Biochemist: What is the target, and where does the binder sit?

Structural biologist: It is KhpA, an RNA-binding protein from an Acidobacteriota bacterium. A nanobody is modelled against a patch of its strands and the adjoining helices and loops. Every structure and outcome here is a computed prediction, and none comes from a laboratory measurement.

Biochemist: The target sequence is: MSLDGRMRAFLESVVRALVEKPDSARVEVLDGRRATRFLLHVDPEDRGQVIGKEGLTIRALRTLVEISAHRHRRRFEVEIPD

The starting nanobody is: QVQLAETGGGLVQPGGARTLSCAASESIVSKYLMGWYRQAPGKPRELVAEIFPSGSTNYGDSLKGRFTISRDNAANTVNLQMNNLAPEDTALYYCNAQRYGSRRTLDYWGQGTQVTVSS

Modelled complex:
Amino acid sequence: MSLDGRMRAFLESVVRALVEKPDSARVEVLDGRRATRFLLHVDPEDRGQVIGKEGLTIRALRTLVEISAHRHRRRFEVEIPD
Amino acid sequence: QVQLAETGGGLVQPGGARTLSCAASESIVSKYLMGWYRQAPGKPRELVAEIFPSGSTNYGDSLKGRFTISRDNAANTVNLQMNNLAPEDTALYYCNAQRYGSRRTLDYWGQGTQVTVSS
């Protein structure tokens, strides 16, 4: 499994553990020129669970992803699309 | 109400190729997460491929490279090209449609089309 695939699976597993409707959660991988983007699709009612109080949860996810990206000389971005 | 109809299954020899097609009853292919899943007897259903509204794709862990998902938004169809088929690919293949961020109960499934790879 590729690094991108492993990261997608990791994020999907974590997001599904955070939300009320895990079966509605998907992580989309978009290869961009500057970075690989991971889009966290969740039920609208679950956006707050993924963002967390004061954005703490989404920032934690971004931190972990950035550490992995740096180790592998990659650039990753995590987004929650509207 | 969305209805999904799979076609293209049947018997195929090892190393062979086959294209499955999924026709949707409504114009949803460009708007929904469309996917192919499969289930062999005695095994859980597994993701084969999916295509997002953006056109980006995702494949099951061991399936990338042999299988390709595509869509025709004008025809409202989603296709699965399967190459170099082996007996372990024998399964009932299902088309699935999901709205992003919707509850799981809003999923739509086809009845499935059987692909059998002779040994």

Numbering runs sequentially along each chain, with no antibody scheme. What does the starting interface look like?

Structural biologist: Target Arg26 forms a salt bridge with binder Glu50, hydrogen bonds to Tyr37 and Gln98, and rests against Leu33 and Phe52. Target Glu28 hydrogen bonds to binder Ser54 and Ser56, while target His41 meets binder Phe52 and Tyr100. Binder Asn58 and Asp61 touch target Arg8 and Met1, respectively, and binder Arg103 pairs with target Glu45. Each variant is compared with the parent sequence, meaning the best design so far.

Biochemist: What does the binder swap Phe52Tyr do in CDR2?

Structural biologist: It ranks lower. Phenylalanine lies against target Arg26, Glu28 and His41, whereas the variant has no reliable placement. The added hydroxyl may be hard to accommodate there.

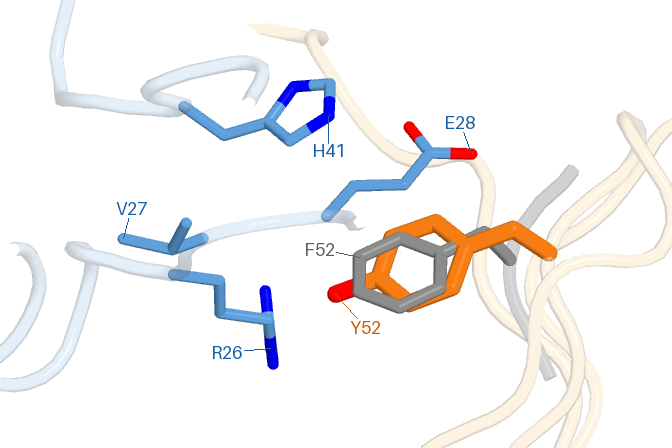
Phe52Tyr near target Arg26, Glu28 and His41, with the old side chain gray, the new one orange and target residues blue. These views use one predicted model apiece and draw its polar contacts as dashes; some don't hold up in repeat predictions, and the text doesn't count them.

Biochemist: And Ser56Asn, also in CDR2?

Structural biologist: That ranks below the parent sequence. Serine touches and hydrogen bonds to target Glu28. The longer amide may not suit that geometry, though its own contacts are uncertain.

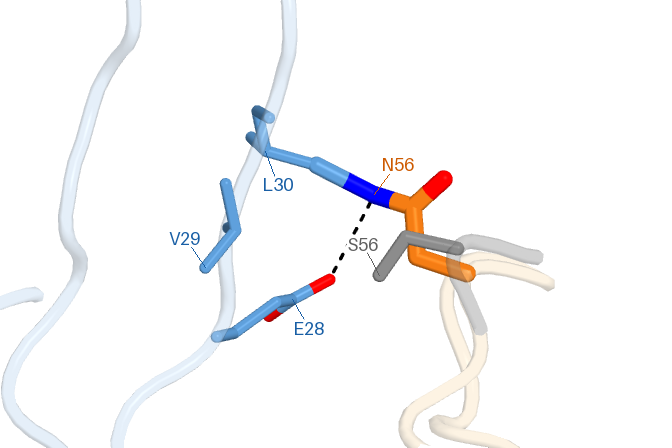
Ser56Asn beside target Glu28, Val29 and Leu30.

Biochemist: How does Phe52Leu fare?

Structural biologist: It ranks lower, with no dependable binding arrangement. Leucine is still hydrophobic, but perhaps cannot replace a flat ring against target Arg26 and His41.

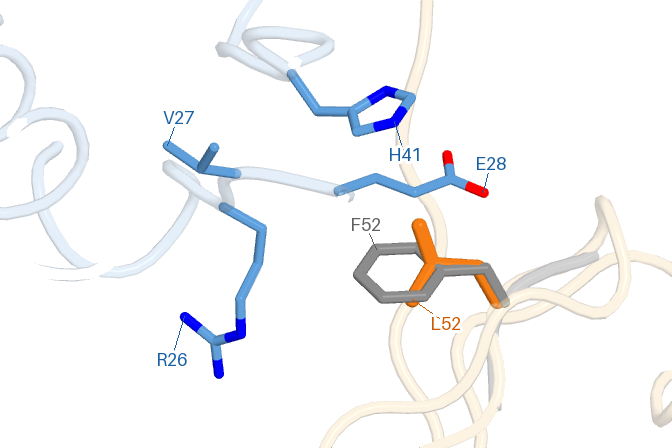
Phe52Leu overlaid on the parent pose, with target Arg26, Glu28 and His41.

Biochemist: What about Ser56Pro?

Structural biologist: The ranking falls. Proline lacks the hydroxyl that suits target Glu28 and also constrains the backbone. Either could matter, but the modelled complex is too uncertain to say.

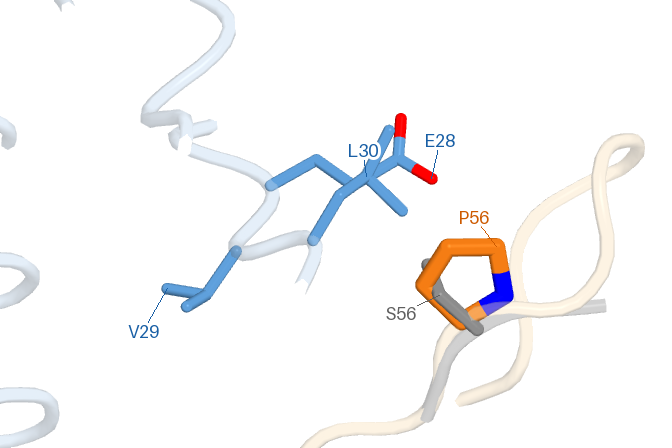
Ser56Pro overlaid on the parent pose, with target Glu28, Val29 and Leu30.

Biochemist: And Asn58Glu, further along CDR2?

Structural biologist: This variant ranks lower. Asparagine rests against target Arg8, so an acid might seem a natural partner, yet no trustworthy pose emerges. A nearby opposite charge does not guarantee a salt bridge.

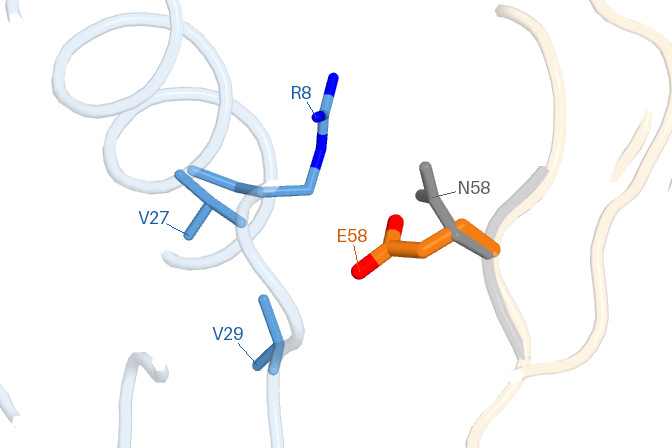
Asn58Glu overlaid on the parent pose, with target Arg8, Val27 and Val29.

Biochemist: What happens with Phe52Glu?

Structural biologist: It comes out lower, and its docking is unresolved. The swap removes the ring and may bring a negative charge too near target Glu28.

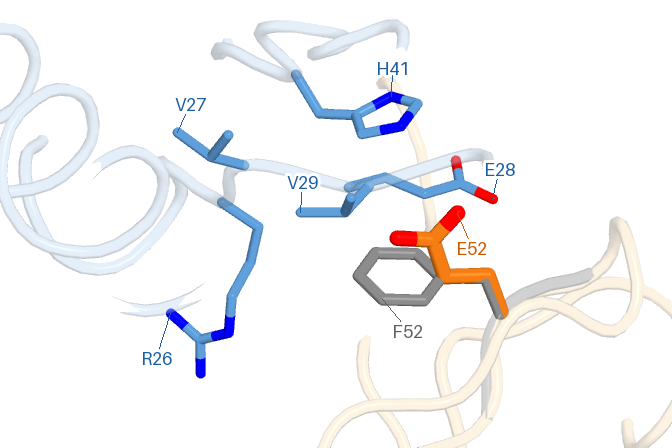
Phe52Glu overlaid on the parent pose, with target Arg26, Glu28 and His41.

Biochemist: What does Gly101Phe do in CDR3?

Structural biologist: It ranks about level, so it is not kept. Glycine only grazes target Val42 and Pro44, while phenylalanine leans on target His41. That added contact brings no evident advantage.

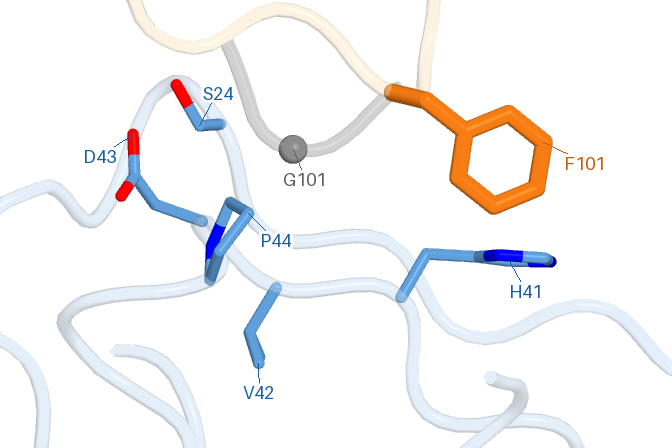
Gly101Phe near target His41, Val42 and Pro44.

Biochemist: How about Ser56Gly?

Structural biologist: It ranks lower, without a settled pose. Since shrinking this residue also hurts, crowding alone seems an unlikely explanation here. Serine's hydrogen bond to target Glu28 plausibly contributes.

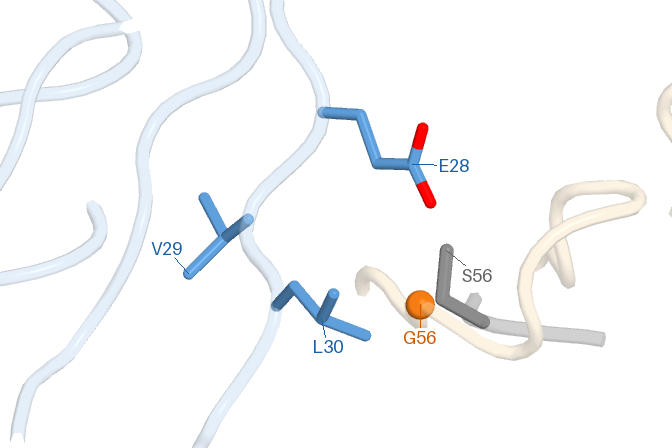
Ser56Gly beside target Glu28, Val29 and Leu30.

Biochemist: And Asn58Gly together with Tyr100Glu in CDR3?

Structural biologist: The pair ranks lower. The original residues lie against target Arg8 and His41, respectively, and their replacements cannot be placed reliably. Lost packing at either position could be responsible.

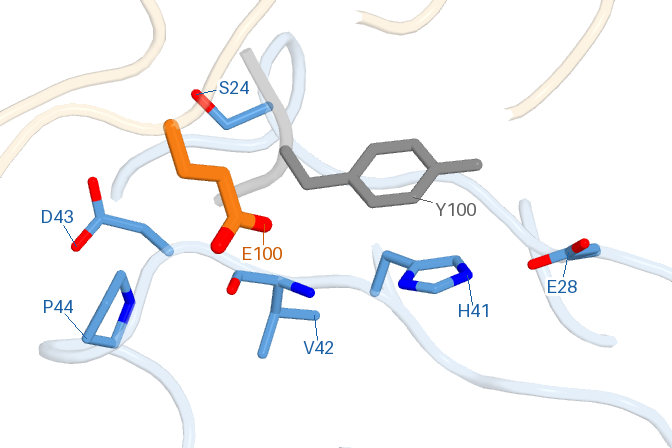
Tyr100Glu overlaid on the parent pose, with target Ser24, His41 and Val42.

Biochemist: What about Phe52Tyr with Gly101Arg?

Structural biologist: This ranks below the parent sequence. It alters both the ring against target Arg26, Glu28 and His41 and the glycine near target Val42 and Pro44, leaving the pose doubtful. Phe52Tyr already loses alone, and the arginine does not rescue it.

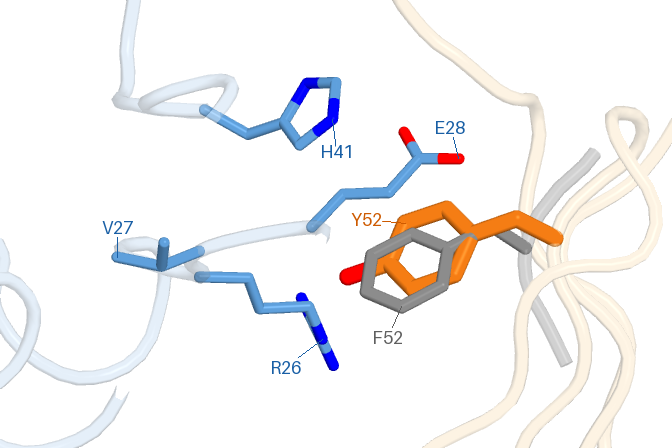
Phe52Tyr with target Arg26, Val27, Glu28 and His41.

Biochemist: And Phe52Thr?

Structural biologist: Threonine ranks lower and gives no convincing complex. Its short, branched side chain probably cannot span target Arg26, Glu28 and His41 as phenylalanine does.

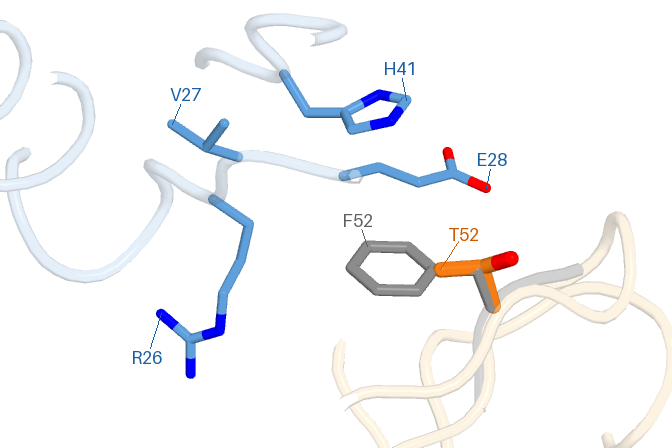
Phe52Thr overlaid on the parent pose, with target Arg26, Glu28 and His41.

Biochemist: What does Glu50Trp do in CDR2?

Structural biologist: It lowers the ranking. A bulky neutral ring replaces the acid paired with target Arg26, and the placement becomes uncertain. Lost charge, added bulk or both could explain it.

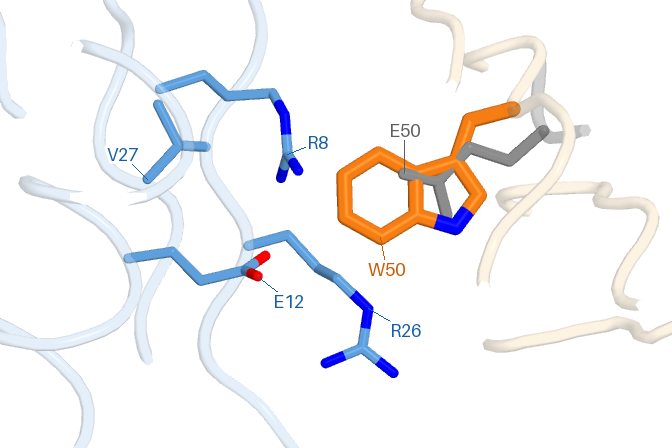
Glu50Trp near target Arg8, Glu12 and Arg26.

Biochemist: How does Asp107Lys fare in CDR3?

Structural biologist: It ranks higher and becomes the parent sequence. Aspartate has no consistent target contact, while lysine brushes target Asp23. Elsewhere, binder Tyr100 gains packing against target Arg26, and binder Gly101 forms a backbone-to-backbone hydrogen bond with target Ser24. Reversing the charge near Asp23 may let the loop settle closer.

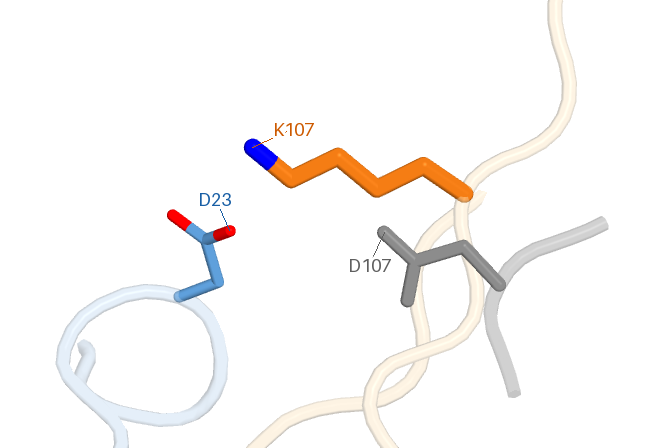
Asp107Lys near target Asp23.

Biochemist: On that background, what about Glu50Gln?

Structural biologist: It ranks far lower, with no credible pose. Glutamine is about the size of glutamate but cannot form the salt bridge to target Arg26, which suggests that the charge itself matters.

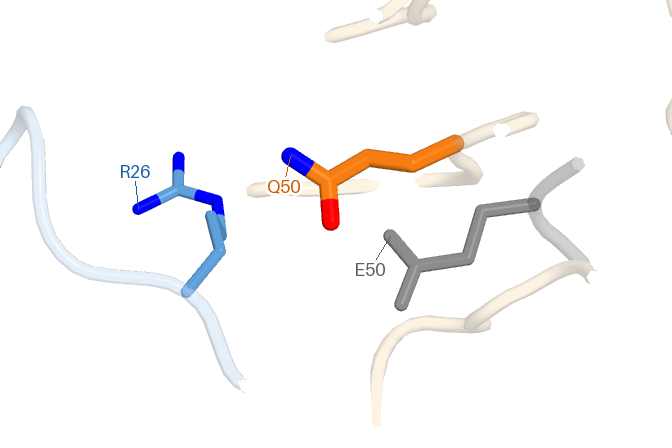
Glu50Gln beside target Arg26.

Biochemist: And Tyr100Phe?

Structural biologist: That ranks far higher and is carried forward. Tyrosine lies against target Arg26 and His41, whereas phenylalanine nestles against Ser24, His41 and Val42. New hydrogen bonds link binder Gln98 to the target's Ser24 backbone and binder Lys107 to Ser24, while binder Thr105 switches from Ser24 to target Asp43. Binder Gly101 loses its backbone bond, and binder Asp61 leaves target Met1. Removing the hydroxyl may let the ring seat better, with CDR3 adjusting around it.

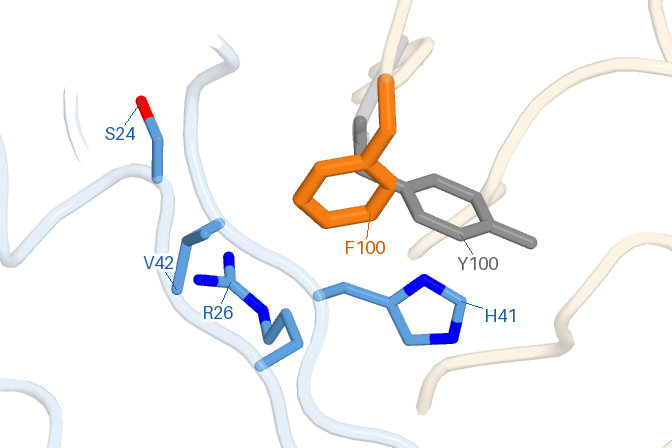
Tyr100Phe with target Ser24, Arg26, His41 and Val42, the earlier binder overlaid on the new pose.

Biochemist: What happens with Pro53Ser in CDR2?

Structural biologist: The ranking is essentially unchanged, and proline stays. Neither residue makes lasting contact with the target, which may explain the indifference.

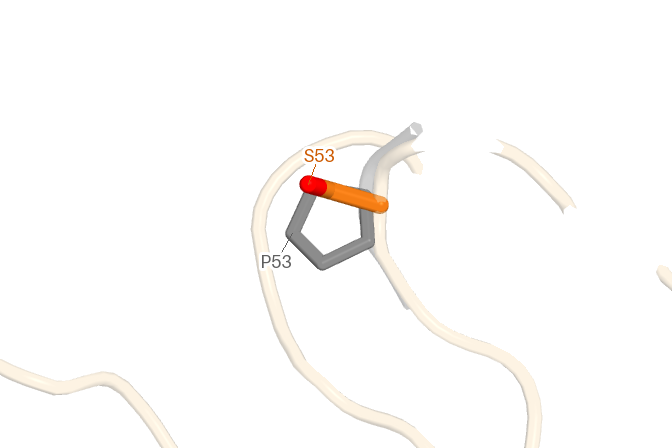
Pro53Ser, with no target residue close enough to be drawn.

Biochemist: How about Phe100Thr?

Structural biologist: It ranks far below the parent sequence. Ring contacts with target Ser24, His41 and Val42 give way to contact with Pro44, and binder Gln98 loses its bond to the Ser24 backbone. Threonine seems too small to fill the same space.

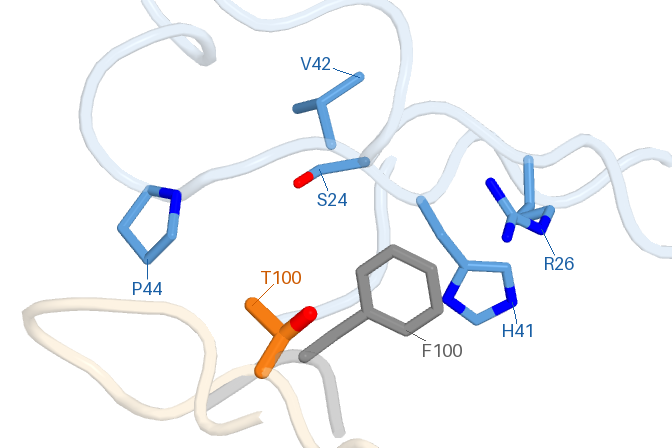
Phe100Thr near target Ser24, His41, Val42 and Pro44.

Biochemist: And Gln98Ile with Ser102Arg, both in CDR3?

Structural biologist: Together they rank higher, and both join the parent sequence. Position 98 trades its hydrogen bond to the target's Ser24 backbone for a light touch on Arg26. Position 102 still skims target Pro44 and now just reaches Asp82. Binder Ser56 moves its hydrogen bond from target Glu28 to the Val29 backbone, and binder Asn58 loses one to target Arg8. Attraction to Asp82 might help, but these contacts do not clearly explain the gain, and neither swap can be credited alone.

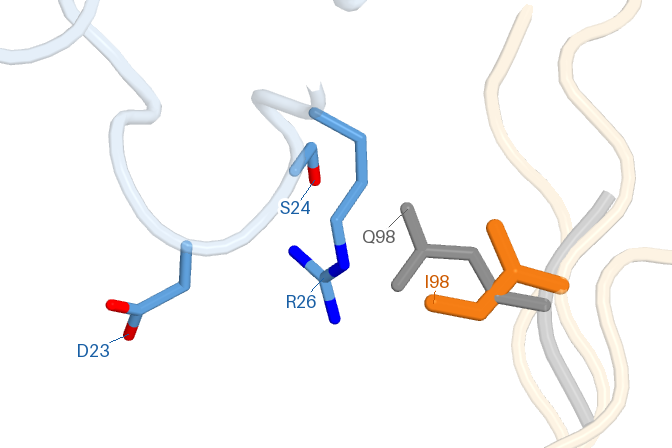
Gln98Ile near target Asp23, Ser24 and Arg26.

Biochemist: What about Ser56Lys with Gly101Ala?

Structural biologist: That variant ranks far lower. Lysine forms a salt bridge with target Asp31 in place of serine's contacts with Glu28 and the Val29 backbone. Alanine, like glycine, only grazes target Pro44, and binder Lys107 loses a hydrogen bond to the target's Asp23 backbone. The other swaps at 56 make losing serine a plausible cause, although alanine could contribute.

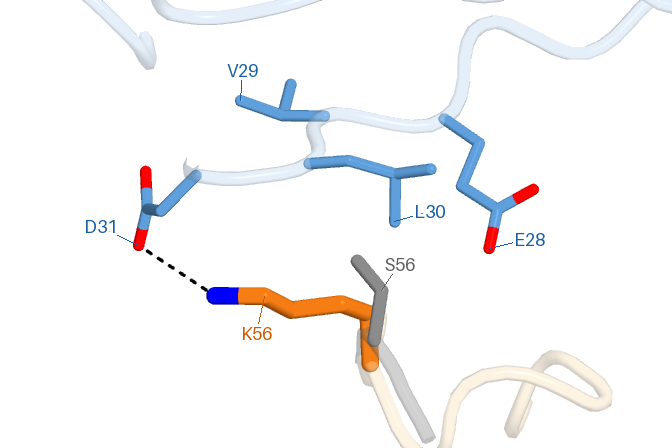
Ser56Lys beside target Glu28, Val29 and Asp31.

Biochemist: Which design is best overall?

Structural biologist: The one carrying Gln98Ile, Tyr100Phe, Ser102Arg and Asp107Lys. It ranks far higher than the start, and its interface is predicted with confidence.

Its sequence is: QVQLAETGGGLVQPGGARTLSCAASESIVSKYLMGWYRQAPGKPRELVAEIFPSGSTNYGDSLKGRFTISRDNAANTVNLQMNNLAPEDTALYYCNAIRFGRRRTLKYWGQGTQVTVSS

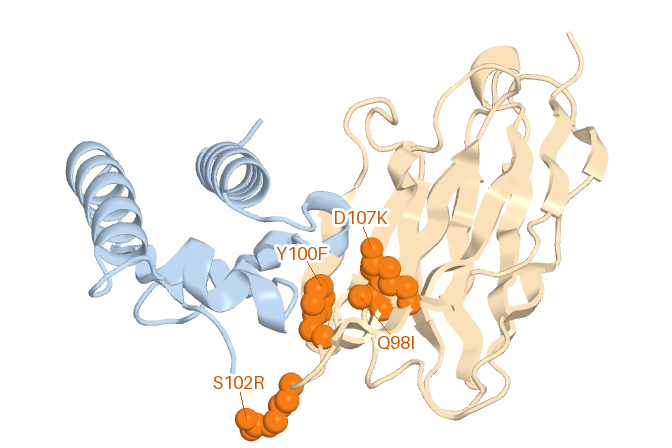
The final complex, with the target pale blue, the binder pale orange and side chains that differ from the start as orange spheres.

Biochemist: So what does this target want from a binder?

Structural biologist: The predictions favor a negative charge at binder position 50 to pair with target Arg26, and phenylalanine at 52 across target Arg26, Glu28 and His41. They favor a small hydrogen-bonding serine at 56, beside target Glu28 and Val29, and asparagine over glutamate at 58. Binder Leu33, Tyr37, Ser54 and Thr105 also make contacts, though no variant tests them.

In CDR3, they favor phenylalanine at 100, lysine over aspartate at 107 near target Asp23 and Ser24, and Ile98 with Arg102 as a pair. They disfavor neutralizing Glu50, replacing Ser56, and giving either phenylalanine a hydroxyl or exchanging it for a smaller side chain.